# Fitting a helical minibinder to an AraC effector-binding domain

How can a small helical protein cover exposed aromatic and aliphatic side chains while accommodating the polar groups around them? That is the problem posed by this site on an AraC effector-binding domain-containing protein from Shewanella.

Target sequence: MSEIKDVMASPVLVNQAVTGVWGLAVRTSNHAEQDVETQKIAPLWQQLMSRSEVQSNTSSPMYGCYYGYESNHNGEFSVLAGLAAGVSKVVDDGSHLNGLSETNELTELTLAAGKYLCFSAKGEVPGIVISLWGQIWQYFEASHCQFERSYNTDYECYTSMDGVDIYIGVKQRK

Starting minibinder, 67 residues in three helices: SRELKIALASSLRGQYQPVIEKGVDFKDYVRKANKVFREIERLYEEDGMPLDEAVDLFYKRAKELLN

The two are predicted to dock like this:
């Protein structure tokens, strides 16, 4: 039986504890990501994956975290690509109070505790990731949607070669 | 490879809004994007294409699917 209807299962409301991640971060926007000359997210992952600390931890889930939103999905936001805190790490002991690094220095991020909608899929990457983000955009555009995006923290967790969970921070619509 | 998969998936971040706005059949776009990925994966793994070139090629090919 085809898994197509199970690959794109309805999102699950969950309460997440505070989660720490460390990795490399950049500042970007969806507009900047529309041009290869201005996109930042793919190069960020390339930089992360080249580091020996990451290559030595290939069994750990990888995180793509979205935070520091200027407004909604149309504004600027920060992205961190990395691993869960507590995996082999290099911390920036000289880090500045508001420092997001574009210099390959590692940054720690705390993903907010709270309510998330978890969108999950198993299947062929990159297609399942594309599909999940498409579902997310459509889900929150629906007029009957019971939730609003909080735009606090959102994150992708690459759980396996063929599995991804995307957590979208939410709050109940009034 | 995991590295290639994540890098290529993330390269499409800017394509999601245009895909929705053009009313493209999202399942069809996903299927075509995966086909492009498999071609790029062969170039990367078998022919030794550098990762940054593979990402740029994938982005270009995936953007062409919207035309």
């Amino acid at each position: 039986m085809s898994e197509i209807k199970d690959v794109m299962a309805s999102p699950v409301l969950v309460n997440q504890a505070v989660t720490g991640v460390w990795g490399l971060a950049v500042r970007t926007s969806n507009h900047a990501e529309q041009d290869v000359e201005t996109q930042k997210i793919a190069p960020l992952w390339q930089q992360l994956m080249s580091r020996s600390e990451v290559q030595s931890n290939t069994s750990s889930p990888m995180y793509g975290c979205y935070y520091g939103y200027e407004s909604n999905h149309n504004g600027e936001f920060s992205v961190l690509a990395g691993l869960a805190a507590g995996v082999s790490k290099v911390v920036d002991d000289g880090s500045h109070l508001n420092g997001l690094s574009e210099t390959n220095e590692l940054t720690e991020l705390t993903l907010a505790a709270g309510k998330y909608l978890c969108f999950s899929a198993k299947g062929e990457v990159p297609g399942i990731v594309i599909s999940l983000w498409g579902q997310i955009w459509q889900y929150f555009e629906a007029s009957h949607c019971q939730f609003e995006r909080s735009y606090n923290t959102d994150y992708e967790c690459y759980t396996s070669m063929d599995g991804v969970d995307i957590y979208i921070g939410v709050k109940q619509r009034k | 490879s995991r590295e290639l998969k994540i890098a290529l998936a993330s390269s499409l971040r800017g394509q999601y809004q245009p895909v929705i706005e053009k009313g493209v059949d999202f399942k069809d776009y996903v299927r075509k994007a995966n086909k492009v990925f498999r071609e790029i994966e062969r170039l990367y793994e078998e022919d030794g294409m550098p990762l940054d070139e593979a990402v740029d090629l994938f982005y270009k090919r995936a953007k062409e699917l919207l035309n």

All structures and binding outcomes here are computed predictions, not laboratory measurements. Each variant is compared with the baseline, the best design so far. Changed residues belong to the binder, and the partners they contact belong to the target.

## Tyr16Leu

Q: Tyr16 in helix 1 lies against target Ile130 and Trp133. What happens with leucine?

A: Predicted affinity rises, and this variant becomes the baseline. Leu16 keeps both partners and adds Trp137, suggesting that a compact aliphatic side chain fits this hydrophobic patch better.

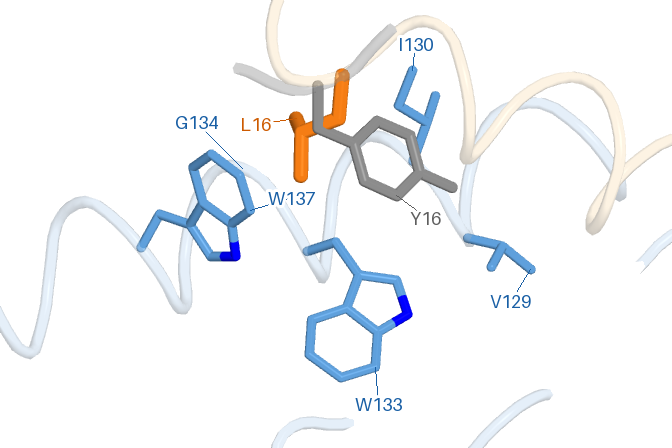
Tyr16Leu, with the old side chain gray, the new one orange, and target residues including Ile130, Trp133 and Trp137 blue. Here and below, any dashes link polar atoms that lie close in one sampled model; only those that persist from model to model count as bonds in the text.

## Leu8Ser/Pro18Ala

Q: In helix 1, Leu8 touches target Pro126 and Pro18 touches Gln34. How do serine and alanine compare?

A: The predicted gain is large, and both changes carry forward. Ser8 still meets Pro126, while Ala18 only grazes Gln34. Removing proline may steady the helix, but neither change is tested alone.

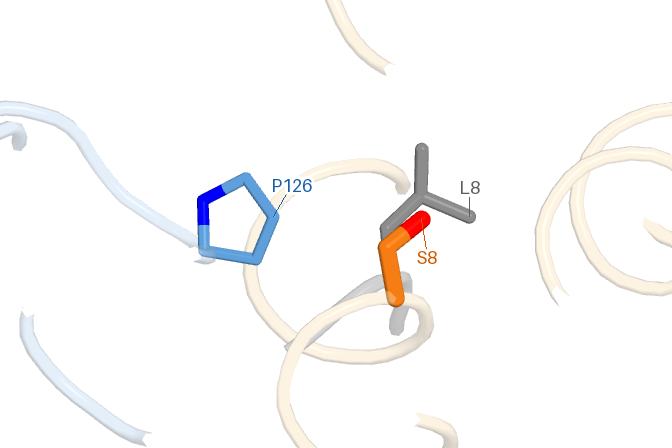
Leu8Ser beside target Pro126.

## Ser11Met/Val30Met

Q: Ser11 in helix 1 hydrogen-bonds to target Gln39, and Val30 in helix 2 rests on Gly127 and Ser131. What do two methionines do?

A: Predicted affinity holds about level, so the baseline stays. Met11 trades the hydrogen bond for contact with Ala42, and Met30 adds Ile128. Packing lost by binder Ser10 may offset these additions.

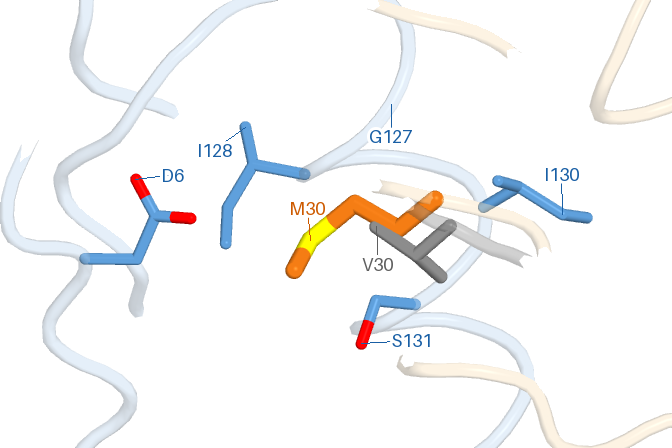
Val30Met near target Gly127, Ile128 and Ser131.

## Ser11Thr/Ile20Arg

Q: Along helix 1, Ser11 bonds to target Gln39 and Ile20 leans on Trp137. How do threonine and arginine fare?

A: They roughly tie the baseline in silico and are dropped. Arg20 keeps Trp137 and forms a salt bridge with Glu141, while Thr11 loses the hydrogen bond. The effects may cancel, or an exposed salt bridge may be worth little.

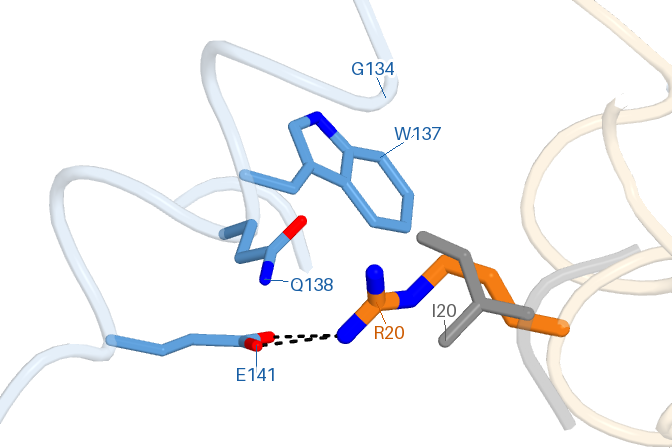
Ile20Arg with target Trp137 and Glu141.

## Arg13Lys/Asp52Gly

Q: Arg13 in helix 1 hydrogen-bonds to target Asn30 and lies against Tyr66 and Trp133. Asp52 in helix 3 skims Gln46. What follows with lysine and glycine?

A: Expected binding is much the same, and the baseline stands. Lys13 loses the Asn30 bond but keeps both aromatic partners, which may matter more. Gly52 remains peripheral.

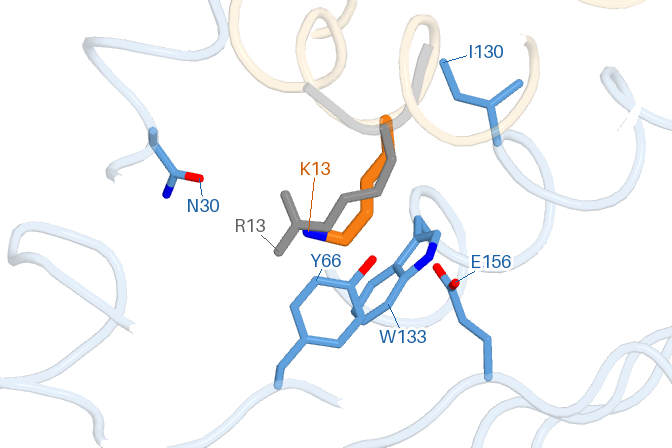
Arg13Lys among target Asn30, Tyr66 and Trp133.

## Ser8Thr/Asp52Lys

Q: Ser8 contacts target Pro126, while Asp52 hardly reaches Gln46. What comes of adding a methyl group to one and reversing the other's charge?

A: No clear predicted difference emerges, and neither change is kept. Both residues retain their contacts, so position 52 probably lies too far out for its charge to count.

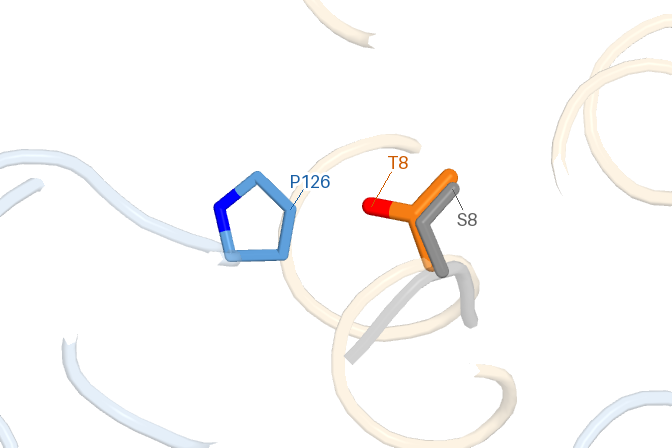
Ser8Thr next to target Pro126.

## Ile6Ser/Leu12Lys

Q: In helix 1, Ile6 nestles among target Trp45, Met49, Met62 and Tyr158, and Leu12 covers Pro126 and Ile130. What do serine and lysine do here?

A: This variant is expected to be a far weaker binder and is set aside. It cannot be placed reliably on the target, so its contacts are unknown. Serine probably leaves a hydrophobic pocket underfilled, and lysine may bury a charge against nonpolar surface. Either or both could be responsible.

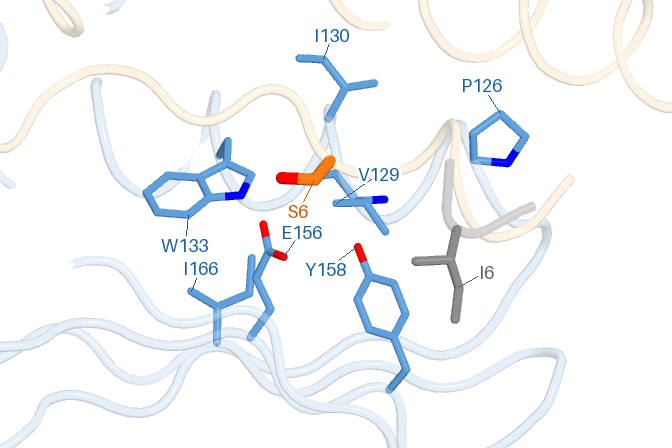
Ile6Ser, with the variant overlaid on the baseline's pose and target residues including Pro126, Ile130 and Tyr158 drawn.

## Ser11Ile/Phe26Leu

Q: Ser11 bonds to target Gln39, and Phe26 in helix 2 spans Ile130, Ser131 and Gly134. How do two aliphatic replacements perform?

A: The variant outperforms the baseline in silico and replaces it. Ile11 sits against Ala42, Leu26 keeps only Ile130, and binder Arg13 gains a hydrogen bond to target Tyr66. The pair may seat the helices better, though the credit cannot be divided. Methionine also reached Ala42 without a predicted gain, so that contact alone is an incomplete explanation.

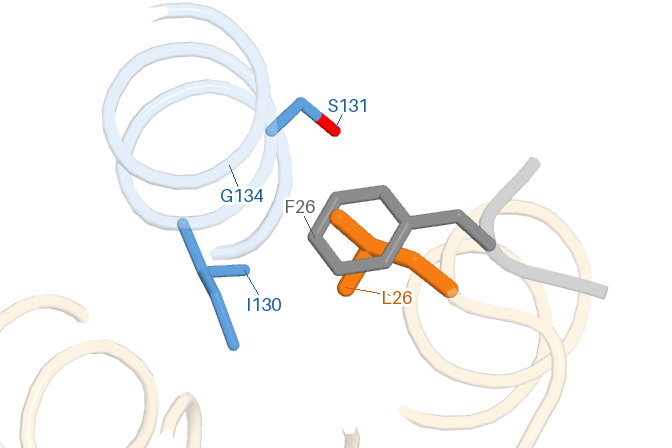
Phe26Leu facing target Ile130, Ser131 and Gly134.

## Ser8Ala/Gln17Met

Q: Ser8 meets target Pro126, and Gln17, also in helix 1, meets Trp137. What if both become nonpolar?

A: Predicted affinity scarcely moves, leaving the baseline in place. Ala8 retains Pro126, and Met17 adds Asn30 and His31. Those polar partners may offer methionine little reward.

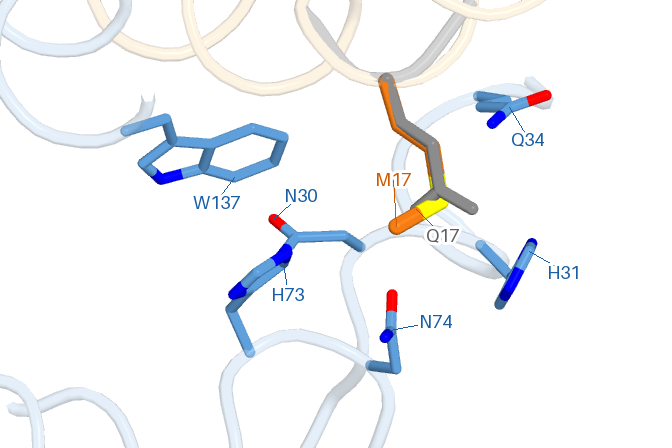
Gln17Met near target Asn30, His31 and Trp137.

## Tyr59Lys

Q: Tyr59 in helix 3 contacts target Asp35, Val36 and Gln39 and hydrogen-bonds to the backbone of Gln34 and Val36. How does lysine compare?

A: The two are about even in silico, and tyrosine stays. Lys59 keeps Val36 and Gln39 but loses the hydrogen bonds. A new bond from binder Gln15 to the target's Gln34 backbone may compensate.

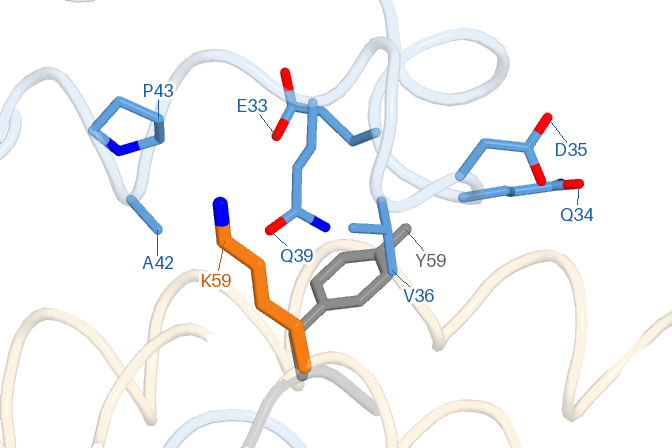
Tyr59Lys alongside target Gln34, Asp35, Val36 and Gln39.

## Asn34Glu

Q: Asn34 in helix 2 touches target Glu124 and bonds to the Gly127 backbone. What does a negative charge do here?

A: Computed binding is essentially unchanged, and the change is not adopted. Glu34 touches both partners without the hydrogen bond. Solvent or binder Arg38 may soften repulsion from target Glu124.

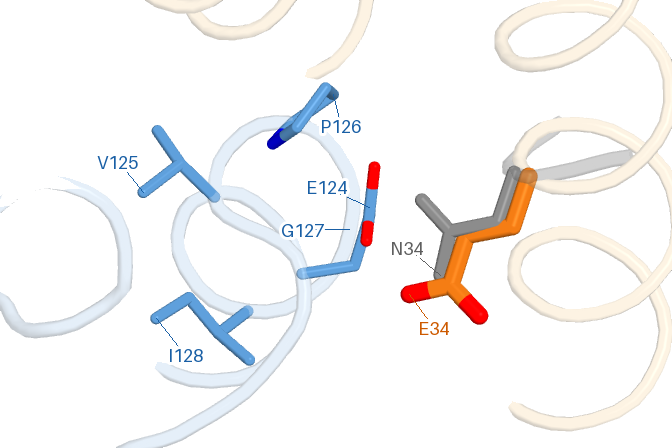
Asn34Glu beside target Glu124 and Gly127.

## Gln15Thr/Ala18Leu

Q: In helix 1, Gln15 bonds to the target's Glu33 backbone and Ala18 rests on Gln34. What happens with threonine and leucine?

A: The prediction is a near tie, so the baseline continues. Thr15 only brushes Ile130, and Leu18 scarcely meets Gln34. The original contacts appear dispensable.

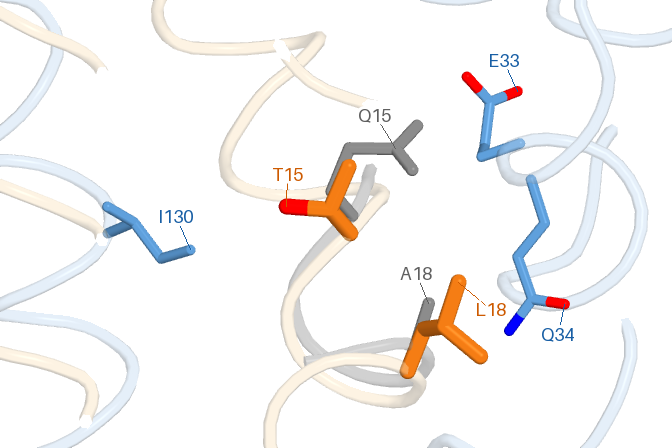
Gln15Thr/Ala18Leu with target Glu33, Gln34 and Ile130.

## Arg2Ile/Ile11Val

Q: Arg2 in helix 1 bonds to the backbone of target Thr58 and Ser60 and contacts Thr58, Met62 and Met161. Ile11 touches Ala42. How do shorter side chains fare?

A: Predicted affinity stays similar, and neither carries forward. Ile2 keeps only Met161, and Val11 hardly reaches Ala42. The contacts do not explain why these losses cost so little.

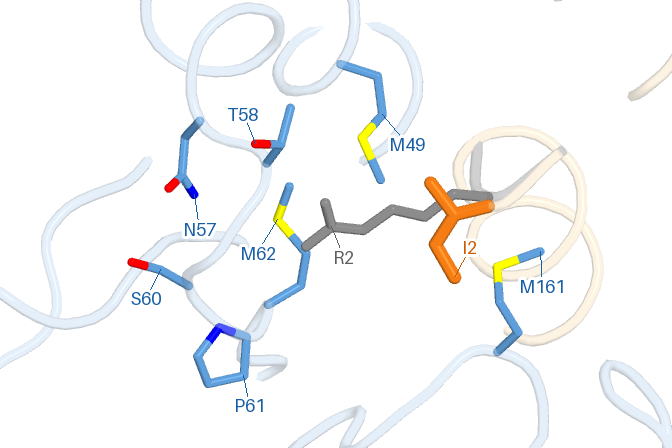
Arg2Ile near target Thr58, Ser60, Met62 and Met161.

## Ser1Leu/Gln15His

Q: Ser1 at the binder's tip grazes target Met161, and Gln15 bonds to the Glu33 backbone. What do leucine and histidine bring?

A: The result is a predicted loss, and the baseline is retained. Leu1 stays marginal, His15 only skims Glu33 and Gln34, and binder Ser10 loses its Ala42 contact and Trp45 hydrogen bond. Gln15Thr/Ala18Leu tolerates similar losses, so the cause remains unclear.

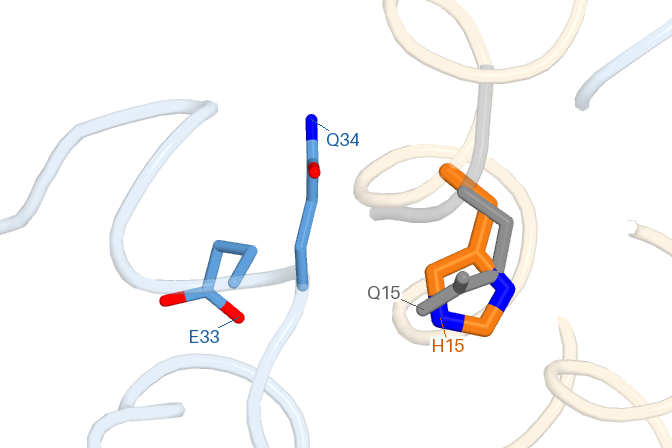
Gln15His opposite target Glu33 and Gln34.

## Arg2Val/Gln17Tyr

Q: Arg2 bonds to the target loop at Thr58 and Ser60, while Gln17 lies on Trp137. How do valine and tyrosine perform?

A: They about match the baseline in silico and are not kept. Val2 retains only Met161, while Tyr17 adds Asn30 and His73. Gains may balance losses, though Arg2's hydrogen bonds again seem optional.

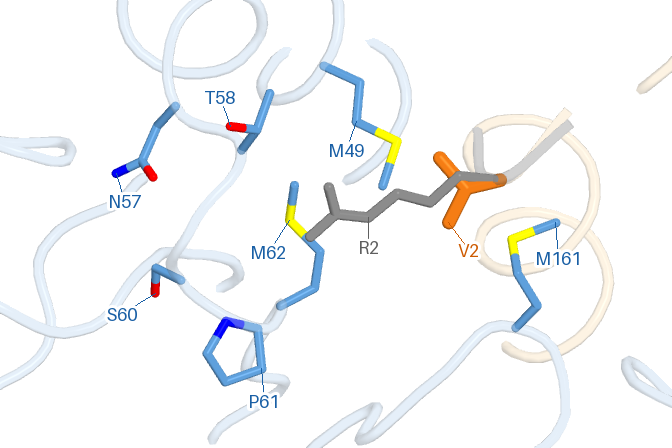
Arg2Val with target Thr58, Ser60 and Met161.

## Leu26Ile/Phe37Gln

Q: In helix 2, Leu26 touches target Ile130 and Phe37 touches Pro126. What follows with isoleucine and glutamine?

A: Expected affinity is little altered, and the baseline remains. Both replacements keep their partners, suggesting that position 37 does not require an aromatic ring.

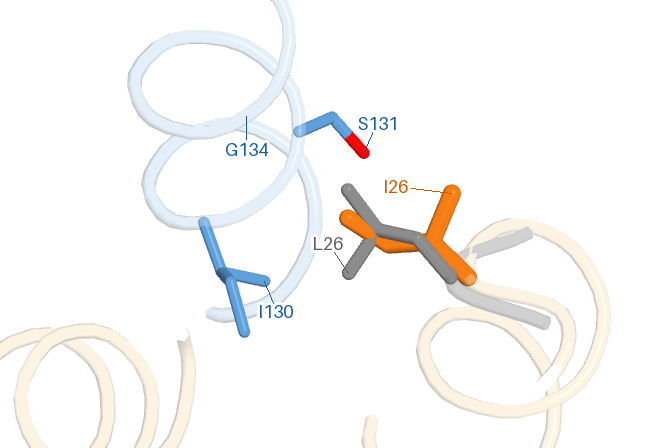
Leu26Ile near target Ile130, Ser131 and Gly134.

## What this target wants from a binder

The best design combines Leu8Ser/Ser11Ile/Tyr16Leu/Pro18Ala/Phe26Leu and is expected to be a far stronger binder than the start.

Final sequence: SRELKIASASILRGQLQAVIEKGVDLKDYVRKANKVFREIERLYEEDGMPLDEAVDLFYKRAKELLN

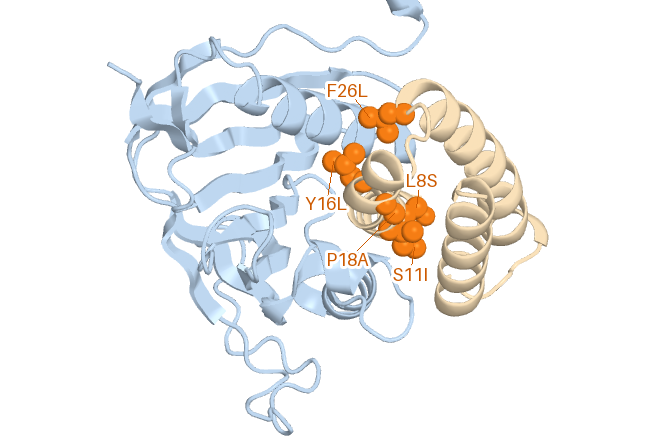
The final complex, with the target pale blue, the binder pale orange and side chains that differ from the start as orange spheres.

The predictions favor a hydrophobic face on helix 1. Binder Ile6 fills the pocket around target Trp45 and Tyr158, Leu12 covers Pro126 and Ile130, and Leu16 meets Ile130, Trp133 and Trp137. Only Leu16 has its benefit isolated. At position 13, either arginine or lysine can lie against target Tyr66 and Trp133.

They also favor a small residue at position 8 together with alanine in place of proline at 18, and branched aliphatic residues at 11 and 26. Binder positions 2, 17, 34, 37, 52 and 59 tolerate the alternatives tried, and extra contacts around the rim do not reliably raise predicted affinity.

The combinations to avoid, on these predictions, are Ser1Leu/Gln15His and, above all, polar or charged replacements at positions 6 and 12 together.